The target is a bacterial uracil-DNA glycosylase, a repair enzyme that removes uracil from DNA. The site of interest is a largely helical surface near the start of its chain, and the binder is a nanobody of 115 residues. All structures and binding outcomes described here are computational predictions, not measurements.

Target sequence: MQSIDASWQTIIQQALSTVEPHYMEQLHKNPNWLPGQDKIFNAFSLPLAQTEYILFGESPYPRAESANGYAFWDANVGDIWTETGLSKPVNRATSLRNILKMLLVADNQLMPSDTSQAAIAKTDKSNYIHSLAELFENMQRHGILLLNASLVLSQNKVQYDAKHWRPFMAELLQQIALTKPDIKLILLGNIAKEINKFTATKQFDCFYSEHPYNVSFINNPQVLEFFGPFHLLEKS

Starting nanobody: QVQLVESGGGLVQAGGSLRLSCAASGFTVSINVMYWYRQAPGKEREWVAAIKVLGGRTEYADSVKGRFTISRDNAKNTVYLQMNSLKPEDTAVYYCYVILSGFYWGQGTQVTVSA

Here is the predicted structure of the unmutated complex.
């Protein structure tokens, strides 16, 4: 299993130098934290040279079957489509639903005024991916690194984990700025406030929008213009 | 292949000293955070010392501060733990540890401090 591409190793070790050893000790003693030691660095499997964007999430999903080490990617969701539109797991996940609706609008498959299940059911999916995994693999193929600002979620310790990963993230961004400053940060919603607190963030171009939890995301012209050209729904 | 091999453990009287070595292969010690842990009989493995990559900064658990010193020799790709003023409660198996693509532990070296 290769969870870290070799191109990231020096940068990750520099960032790890900022993490309190006592915090790492706690993780070893209580190994039930998410996404688990086999997955904690999965976002860095995308090589540095291929990384053009970093899409920031906040923390791992709180369910073990969902948390896979990549921001936004719910590993428990399989198929995107059914004959009636979006699959039940996608349709129940507000952020994923709105991302998929946005991508269909960007592909001119939906009118902005009608993003209903019935409208989705009528779209031409013959050249489209079918699984959520394929969507996030397409993001990675376009150089989008899927990174949570907190790499760990311990049961009942959300703020504690977030606090201990802030020095890691600050140093990580500083080292990226020295190495590949042309990377663009994708900051959707309130995570922008946290990421903008790091001095190094000023060295990057950033794309900002509301979080996809908000229905306004679906028809936001800046979002459509930014994500549309990737054609993330198309088979690769 | 990543490998960590500890040596230098043994039996020593209270107040004495030992130096542990951790010979590393498959990665470069100088560019990775290196750790020492220990595990006393019937207890959980606990952190002892760390040496960082930036400036070679070191950190220690409160129980060993002022008595233990972590260092490295980049030419030999080796990490050391100098243990002075040893106490019976320092009796444990001492492990070298590194985080790379996974979590890698050495086999450990036994330190026994007699009263």
């Amino acid at each position: 299993m290769q969870s870290i591409d070799a191109s990231w190793q020096t940068i990750i070790q520099q960032a790890l130098s900022t993490v309190e050893p006592h915090y790492m000790e706690q993780l070893h003693k209580n190994p039930n934290w998410l996404p688990g030691q086999d997955k904690i660095f999965n976002a860095f499997s995308l090589p540095l040279a291929q990384t053009e964007y970093i899409l920031f999430g906040e923390s791992p999903y709180p369910r073990a079957e969902s948390a896979n080490g990549y921001a936004f990617w719910d590993a428990n969701v399989g198929d995107i489509w059914t004959e009636t539109g979006l699959s039940k797991p996608v349709n129940r996940a507000t952020s994923l639903r709105n991302i998929l609706k946005m991508l269909l609008v960007a592909d001119n498959q939906l009118m902005p005024s009608d993003t209903s299940q019935a409208a989705i059911a009528k779209t031409d999916k013959s050249n489209y991916i079918h699984s959520l995994a394929e969507l996030f693999e397409n993001m990675q193929r376009h150089g989008i690194l899927l990174l949570n600002a907190s790499l760990v979620l311990s049961q009942n310790k959300v703020q504690y984990d977030a606090k201990h990963w802030r020095p890691f993230m600050a140093e990580l961004l500083q080292q990226i700025a020295l190495t590949k400053p042309d990377i663009k940060l994708i900051l959707l919603g309130n995570i922008a406030k946290e990421i903008n607190k790091f001095t190094a963030t000023k060295q990057f171009d950033c794309f900002y929008s509301e979080h996809p939890y908000n229905v306004s995301f679906i028809n936001n012209p800046q979002v459509l213009e930014f994500f549309g050209p990737f054609h993330l729904l198309e088979k690769s | 292949q990543v490998q960590l091999v500890e040596s230098g453990g043994g039996l020593v009287q209270a107040g004495g000293s030992l130096r542990l070595s951790c010979a590393a292969s498959g990665f470069t010690v100088s560019i990775n955070v290196m750790y020492w842990y220990r595990q006393a009989p019937g207890k959980e493995r606990e952190w002892v010392a760390a040496i960082k990559v930036l400036g070679g900064r070191t950190e220690y658990a409160d129980s060993v501060k002022g008595r233990f010193t972590i260092s490295r020799d980049n030419a030999k790709n080796t990490v050391y733990l100098q243990m002075n003023s040893l106490k019976p409660e320092d009796t444990a198996v001492y492990y070298c540890y590194v985080i790379l693509s996974g979590f890698y532990w050495g086999q450990g070296t036994q330190v026994t401090v007699s009263a």

Residues are numbered sequentially along each chain, without an antibody numbering scheme. In the starting complex, the nanobody's CDR1 and CDR2 loops gather around target Q13, Q14 and S17, while CDR3 reaches the nonpolar target residues L16 and F41. The framework also takes part: W47 rests on target P21 and E25, and Y37, Y97 and W105 surround target H28.

In trial 1, the mutant I99->Y is classified by prediction as strongly affinity-reducing. Binder I99, in CDR3, lies against target L16 and F41 and hydrogen-bonds through its backbone to target Q13. With tyrosine there, the nanobody has no reliable placement. A long aromatic side chain with a polar tip probably fits this nonpolar patch less well than a compact aliphatic one. The starting design is retained.

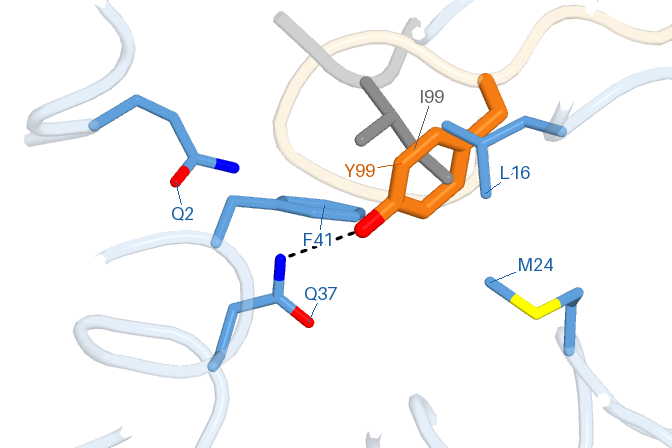
The change I99->Y is shown with the old side chain in gray, the new one in orange, and target Q2, L16, M24, Q37 and F41 in blue. Throughout, dashed lines are the polar contacts of just the one model drawn; only those that persist from model to model count as bonds in the text.

In trial 2, V33->I is predicted to weaken binding greatly. This CDR1 valine touches target L16 and S17, and its backbone bonds to target Q13. Isoleucine adds only one carbon, yet no convincing complex emerges, which suggests little tolerance for more branched, nonpolar bulk against the helix. The change is dropped.

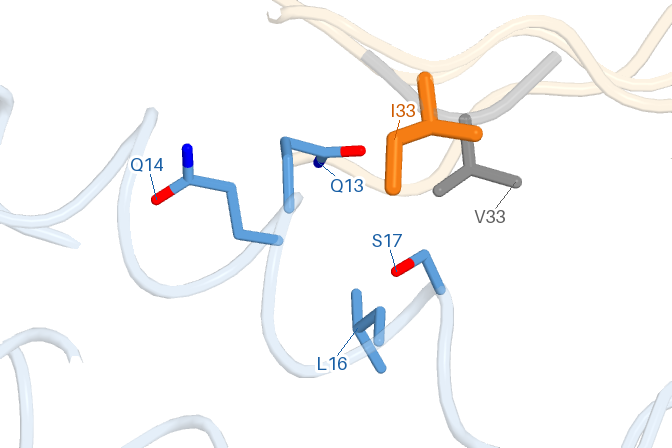
The change V33->I is shown with target Q13, Q14, L16 and S17.

In trial 3, the computed outcome of L54->Y is a loss of binding. Binder L54, in CDR2, only grazes target Q14, whereas tyrosine rests against that glutamine and hydrogen-bonds to it. The contacts do not explain the loss, and they show that a locally richer interface need not make a better design. Leucine stays.

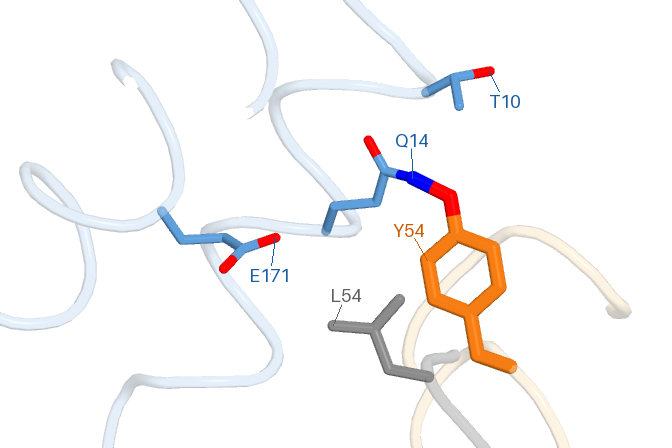
The change L54->Y is shown with target T10, Q14 and E171.

In trial 4, the V53->I variant looks, as modelled, like a far worse binder than the best design so far. Binder V53, in CDR2, sits on target Q13 and Q14 while its backbone bonds to target S17. The isoleucine variant cannot be placed with confidence. A longer side chain may push the loop away from the helix and put that backbone bond out of reach, and valine is kept.

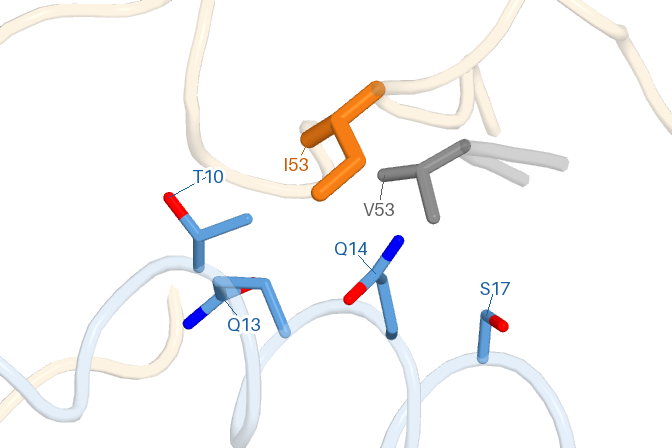
The change V53->I is shown with target T10, Q13, Q14 and S17.

In trial 5, the mutant S101->G has a predicted classification of affinity-reducing. The CDR3 serine makes only glancing contact with target S3 and I4, and glycine forms a backbone hydrogen bond to that S3. Glycine also makes a loop more flexible, so the cost of ordering CDR3 may outweigh the new bond. The change is not adopted.

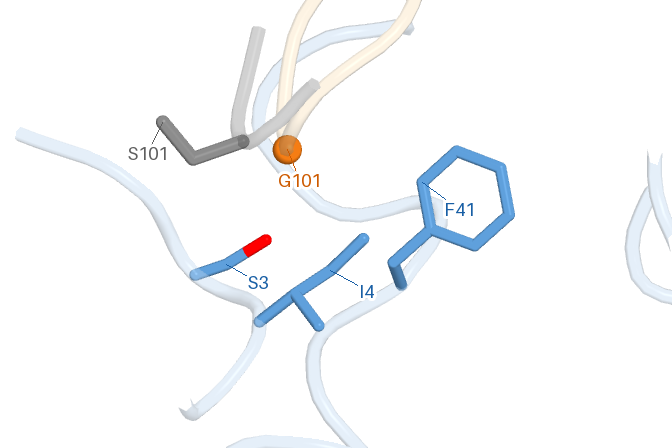
The change S101->G is shown with target S3, I4 and F41.

In trial 6, S101->L sharply weakens predicted binding. Where serine lightly meets target S3 and I4, leucine leaves the nanobody without a dependable binding mode. Together with the glycine result, this suggests that the position suits a small polar side chain better than either a bulky nonpolar one or none. Serine remains.

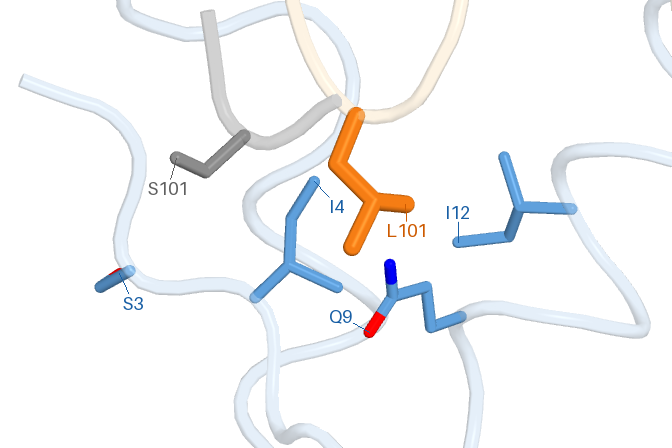
The change S101->L is shown with target S3, I4, Q9 and I12.

In trial 7, the expected outcome of I31->H is a large loss of binding. Binder I31, in CDR1, only brushes target T10 and Q13, yet the histidine variant yields no trustworthy complex. Such slight contacts do not account for the result, although the isoleucine may help to shape its own loop. The starting design still stands.

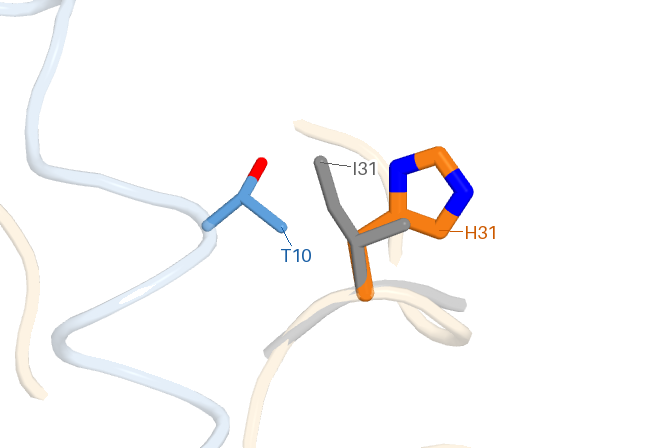
The change I31->H is shown with target T10.

In trial 8, the Y97->N variant looks in prediction like a better binder than the best design so far. Binder Y97, at the base of CDR3, presses against target H28 and hydrogen-bonds to it, while the shorter asparagine scarcely reaches it. However, binder Y37 now forms a hydrogen bond to H28, and binder F103 gains contact with target M24. Removing a large ring plausibly lets the neighbouring aromatic residues settle more favorably. N97 is carried forward.

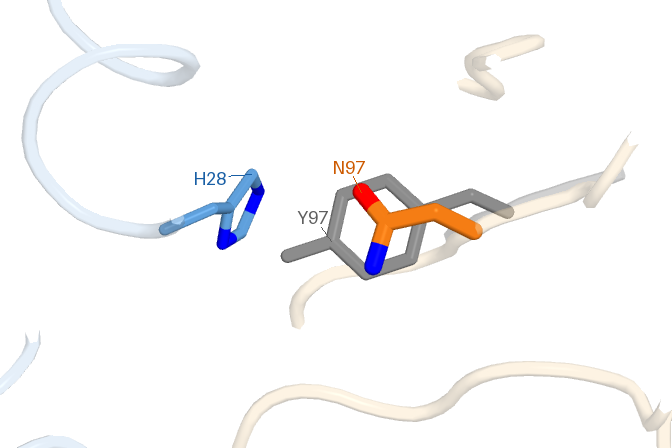
The change Y97->N is shown with target H28.

In trial 9, the mutant G55->R is computed to be strongly affinity-reducing. This CDR2 glycine has no lasting contact with the target, and with arginine the nanobody's placement becomes uncertain. No lost contact at this position explains the effect. Glycine can adopt backbone angles that other residues resist, so the loop may need it to turn, and it is retained.

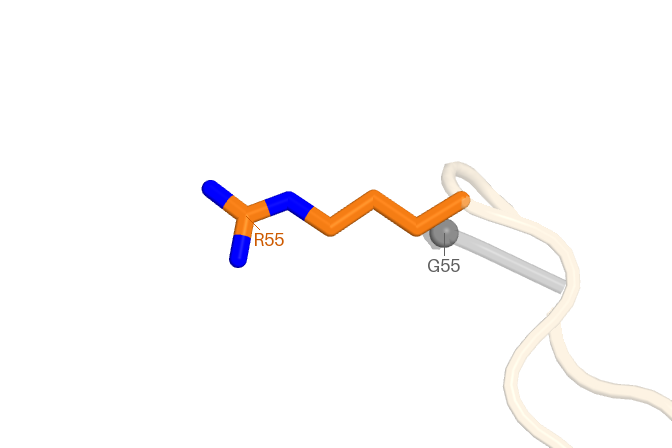
The change G55->R is shown, with no target residue near enough to be drawn.

In trial 10, G102->R strengthens predicted binding to the target. The CDR3 glycine only skims target Q37, whereas arginine forms a salt bridge with target D38. Next door, binder F103 gains a backbone hydrogen bond to Q37 and gives up its contact with target M24. The likely benefit is a long, positively charged side chain placed within reach of a carboxylate. R102 joins N97 in the best design so far.

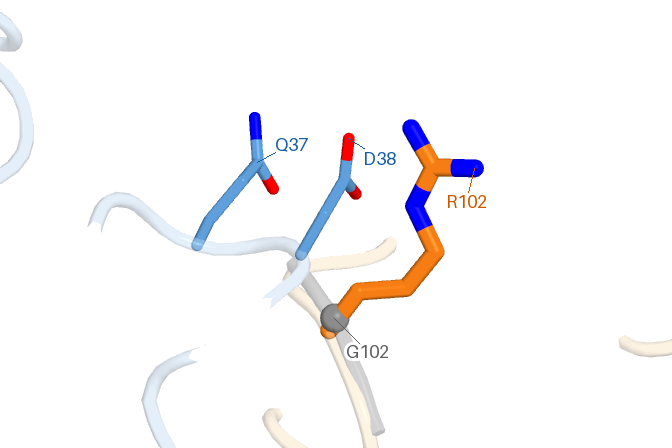
The change G102->R is shown with target Q37 and D38.

In trial 11, the modelled outcome of V33->N is a gain in binding. Asparagine loses the valine's contact with target L16 but keeps the backbone bond to target Q13 and the contact with target S17. Its amide adds hydrogen bonds to S17 and to both the side chain and backbone of Q13. Elsewhere, the backbone of binder L54 bonds to S17, and binder F103 returns to target M24. A flat amide that both donates and accepts hydrogen bonds appears to match this polar stretch of helix better than valine or isoleucine does. N33 is kept alongside N97 and R102.

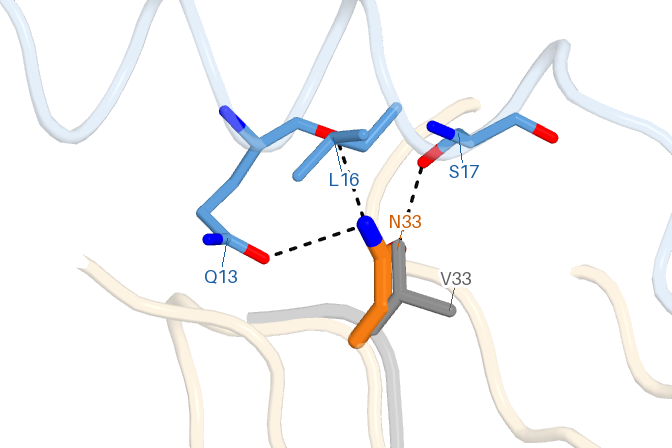
The change V33->N is shown with target Q13, L16 and S17.

In trial 12, the I99->F variant is predicted to be a far worse binder than the best design so far. Isoleucine at this stage contacts target L16, M24 and F41. Phenylalanine keeps these contacts and the backbone bond to target Q13 and also reaches target I40, while binder F103 picks up target L27. However, the hydrogen bonds from binder Y37 to target H28 and from binder S101 to the backbone of target I4 disappear. Binder E46 also ceases to lie near the like-charged target E25, a relief that evidently does not compensate. The ring seems to shift the wider interface, consistent with the poor tolerance of tyrosine here. Isoleucine stays.

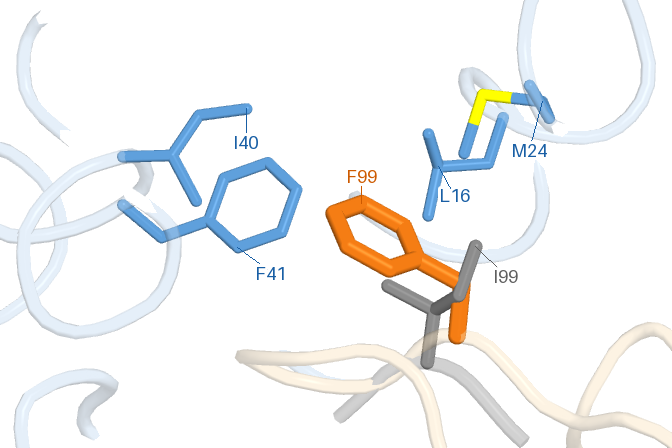
The change I99->F is shown with target L16, M24, I40 and F41.

In trial 13, the mutant V53->H falls, by prediction, into the strongly affinity-reducing class. Valine lies against target Q13 and Q14 with its backbone bonded to target S17, but histidine gives no well-defined complex. Both a nonpolar and a polar enlargement fare badly at this position, which points to limited space. The change is discarded.

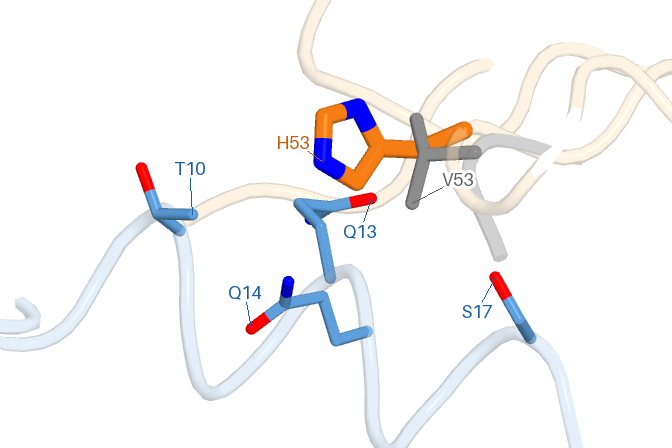
The V53->H variant is laid onto the earlier design's pose, with target T10, Q13, Q14 and S17.

In trial 14, K52->S is expected to weaken binding severely. Binder K52, in CDR2, lies along target S17 and hydrogen-bonds to the target backbone at S17 and V19. The serine variant finds no credible position on the target. Lysine can carry its ammonium group out to backbone carbonyls that serine is probably too short to reach, and it is retained.

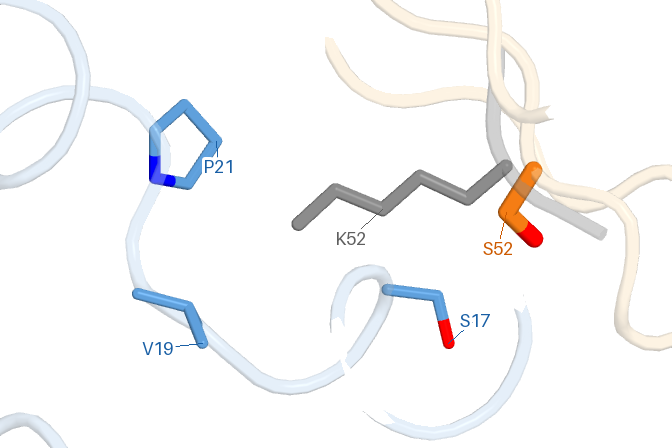
The change K52->S is shown with target S17, V19 and P21.

In trial 15, the predicted outcome of N33->D is a large loss of binding. Asparagine hydrogen-bonds with target Q13 and S17, while aspartate leaves the complex unresolved. The two have nearly the same shape, so the cause is probably chemical: a carboxylate cannot donate a hydrogen bond to the backbone carbonyl of Q13, and its charge is costly to bury. Asparagine stays.

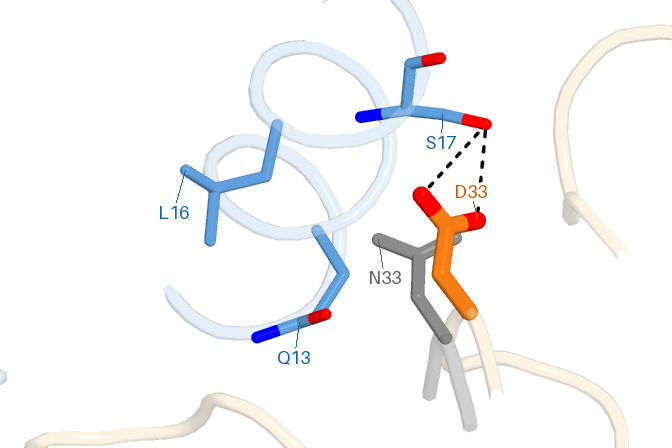
The change N33->D is shown with target Q13, L16 and S17.

The best design overall carries V33->N + Y97->N + G102->R. It is predicted to bind far better than the starting nanobody, and its interface is modelled with confidence.

Final nanobody: QVQLVESGGGLVQAGGSLRLSCAASGFTVSINNMYWYRQAPGKEREWVAAIKVLGGRTEYADSVKGRFTISRDNAKNTVYLQMNSLKPEDTAVYYCNVILSRFYWGQGTQVTVSA

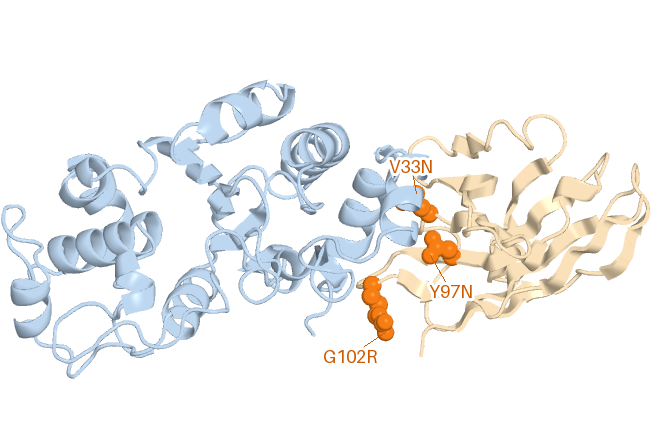
The whole final complex is shown with the target in pale blue, the binder in pale orange and the side chains that differ from the start as orange spheres.

The predictions favor a binder that meets target Q13 and S17 closely and with hydrogen bonds. On the nanobody, that means a neutral amide at position 33, a small valine at 53 and a long lysine at 52 to reach the target backbone. The nonpolar patch of target L16, M24 and F41 is best served, among the residues tried, by isoleucine at binder position 99. Nearby, serine at 101 bonds to the backbone of target I4, and arginine at 102 pairs with target D38. Around target H28, the predictions prefer asparagine to tyrosine at binder position 97, leaving the aromatic contacts to binder Y37, F103 and W105.

They disfavor aromatic rings at binder position 99, larger side chains at 53, extra nonpolar bulk or negative charge at 33, a short side chain at 52, tyrosine at 54, and glycine or leucine at 101. They also favor keeping binder I31 and G55, although these make little or no contact with the target. Against this surface, an added contact appears to help only when the rest of the interface can accommodate it.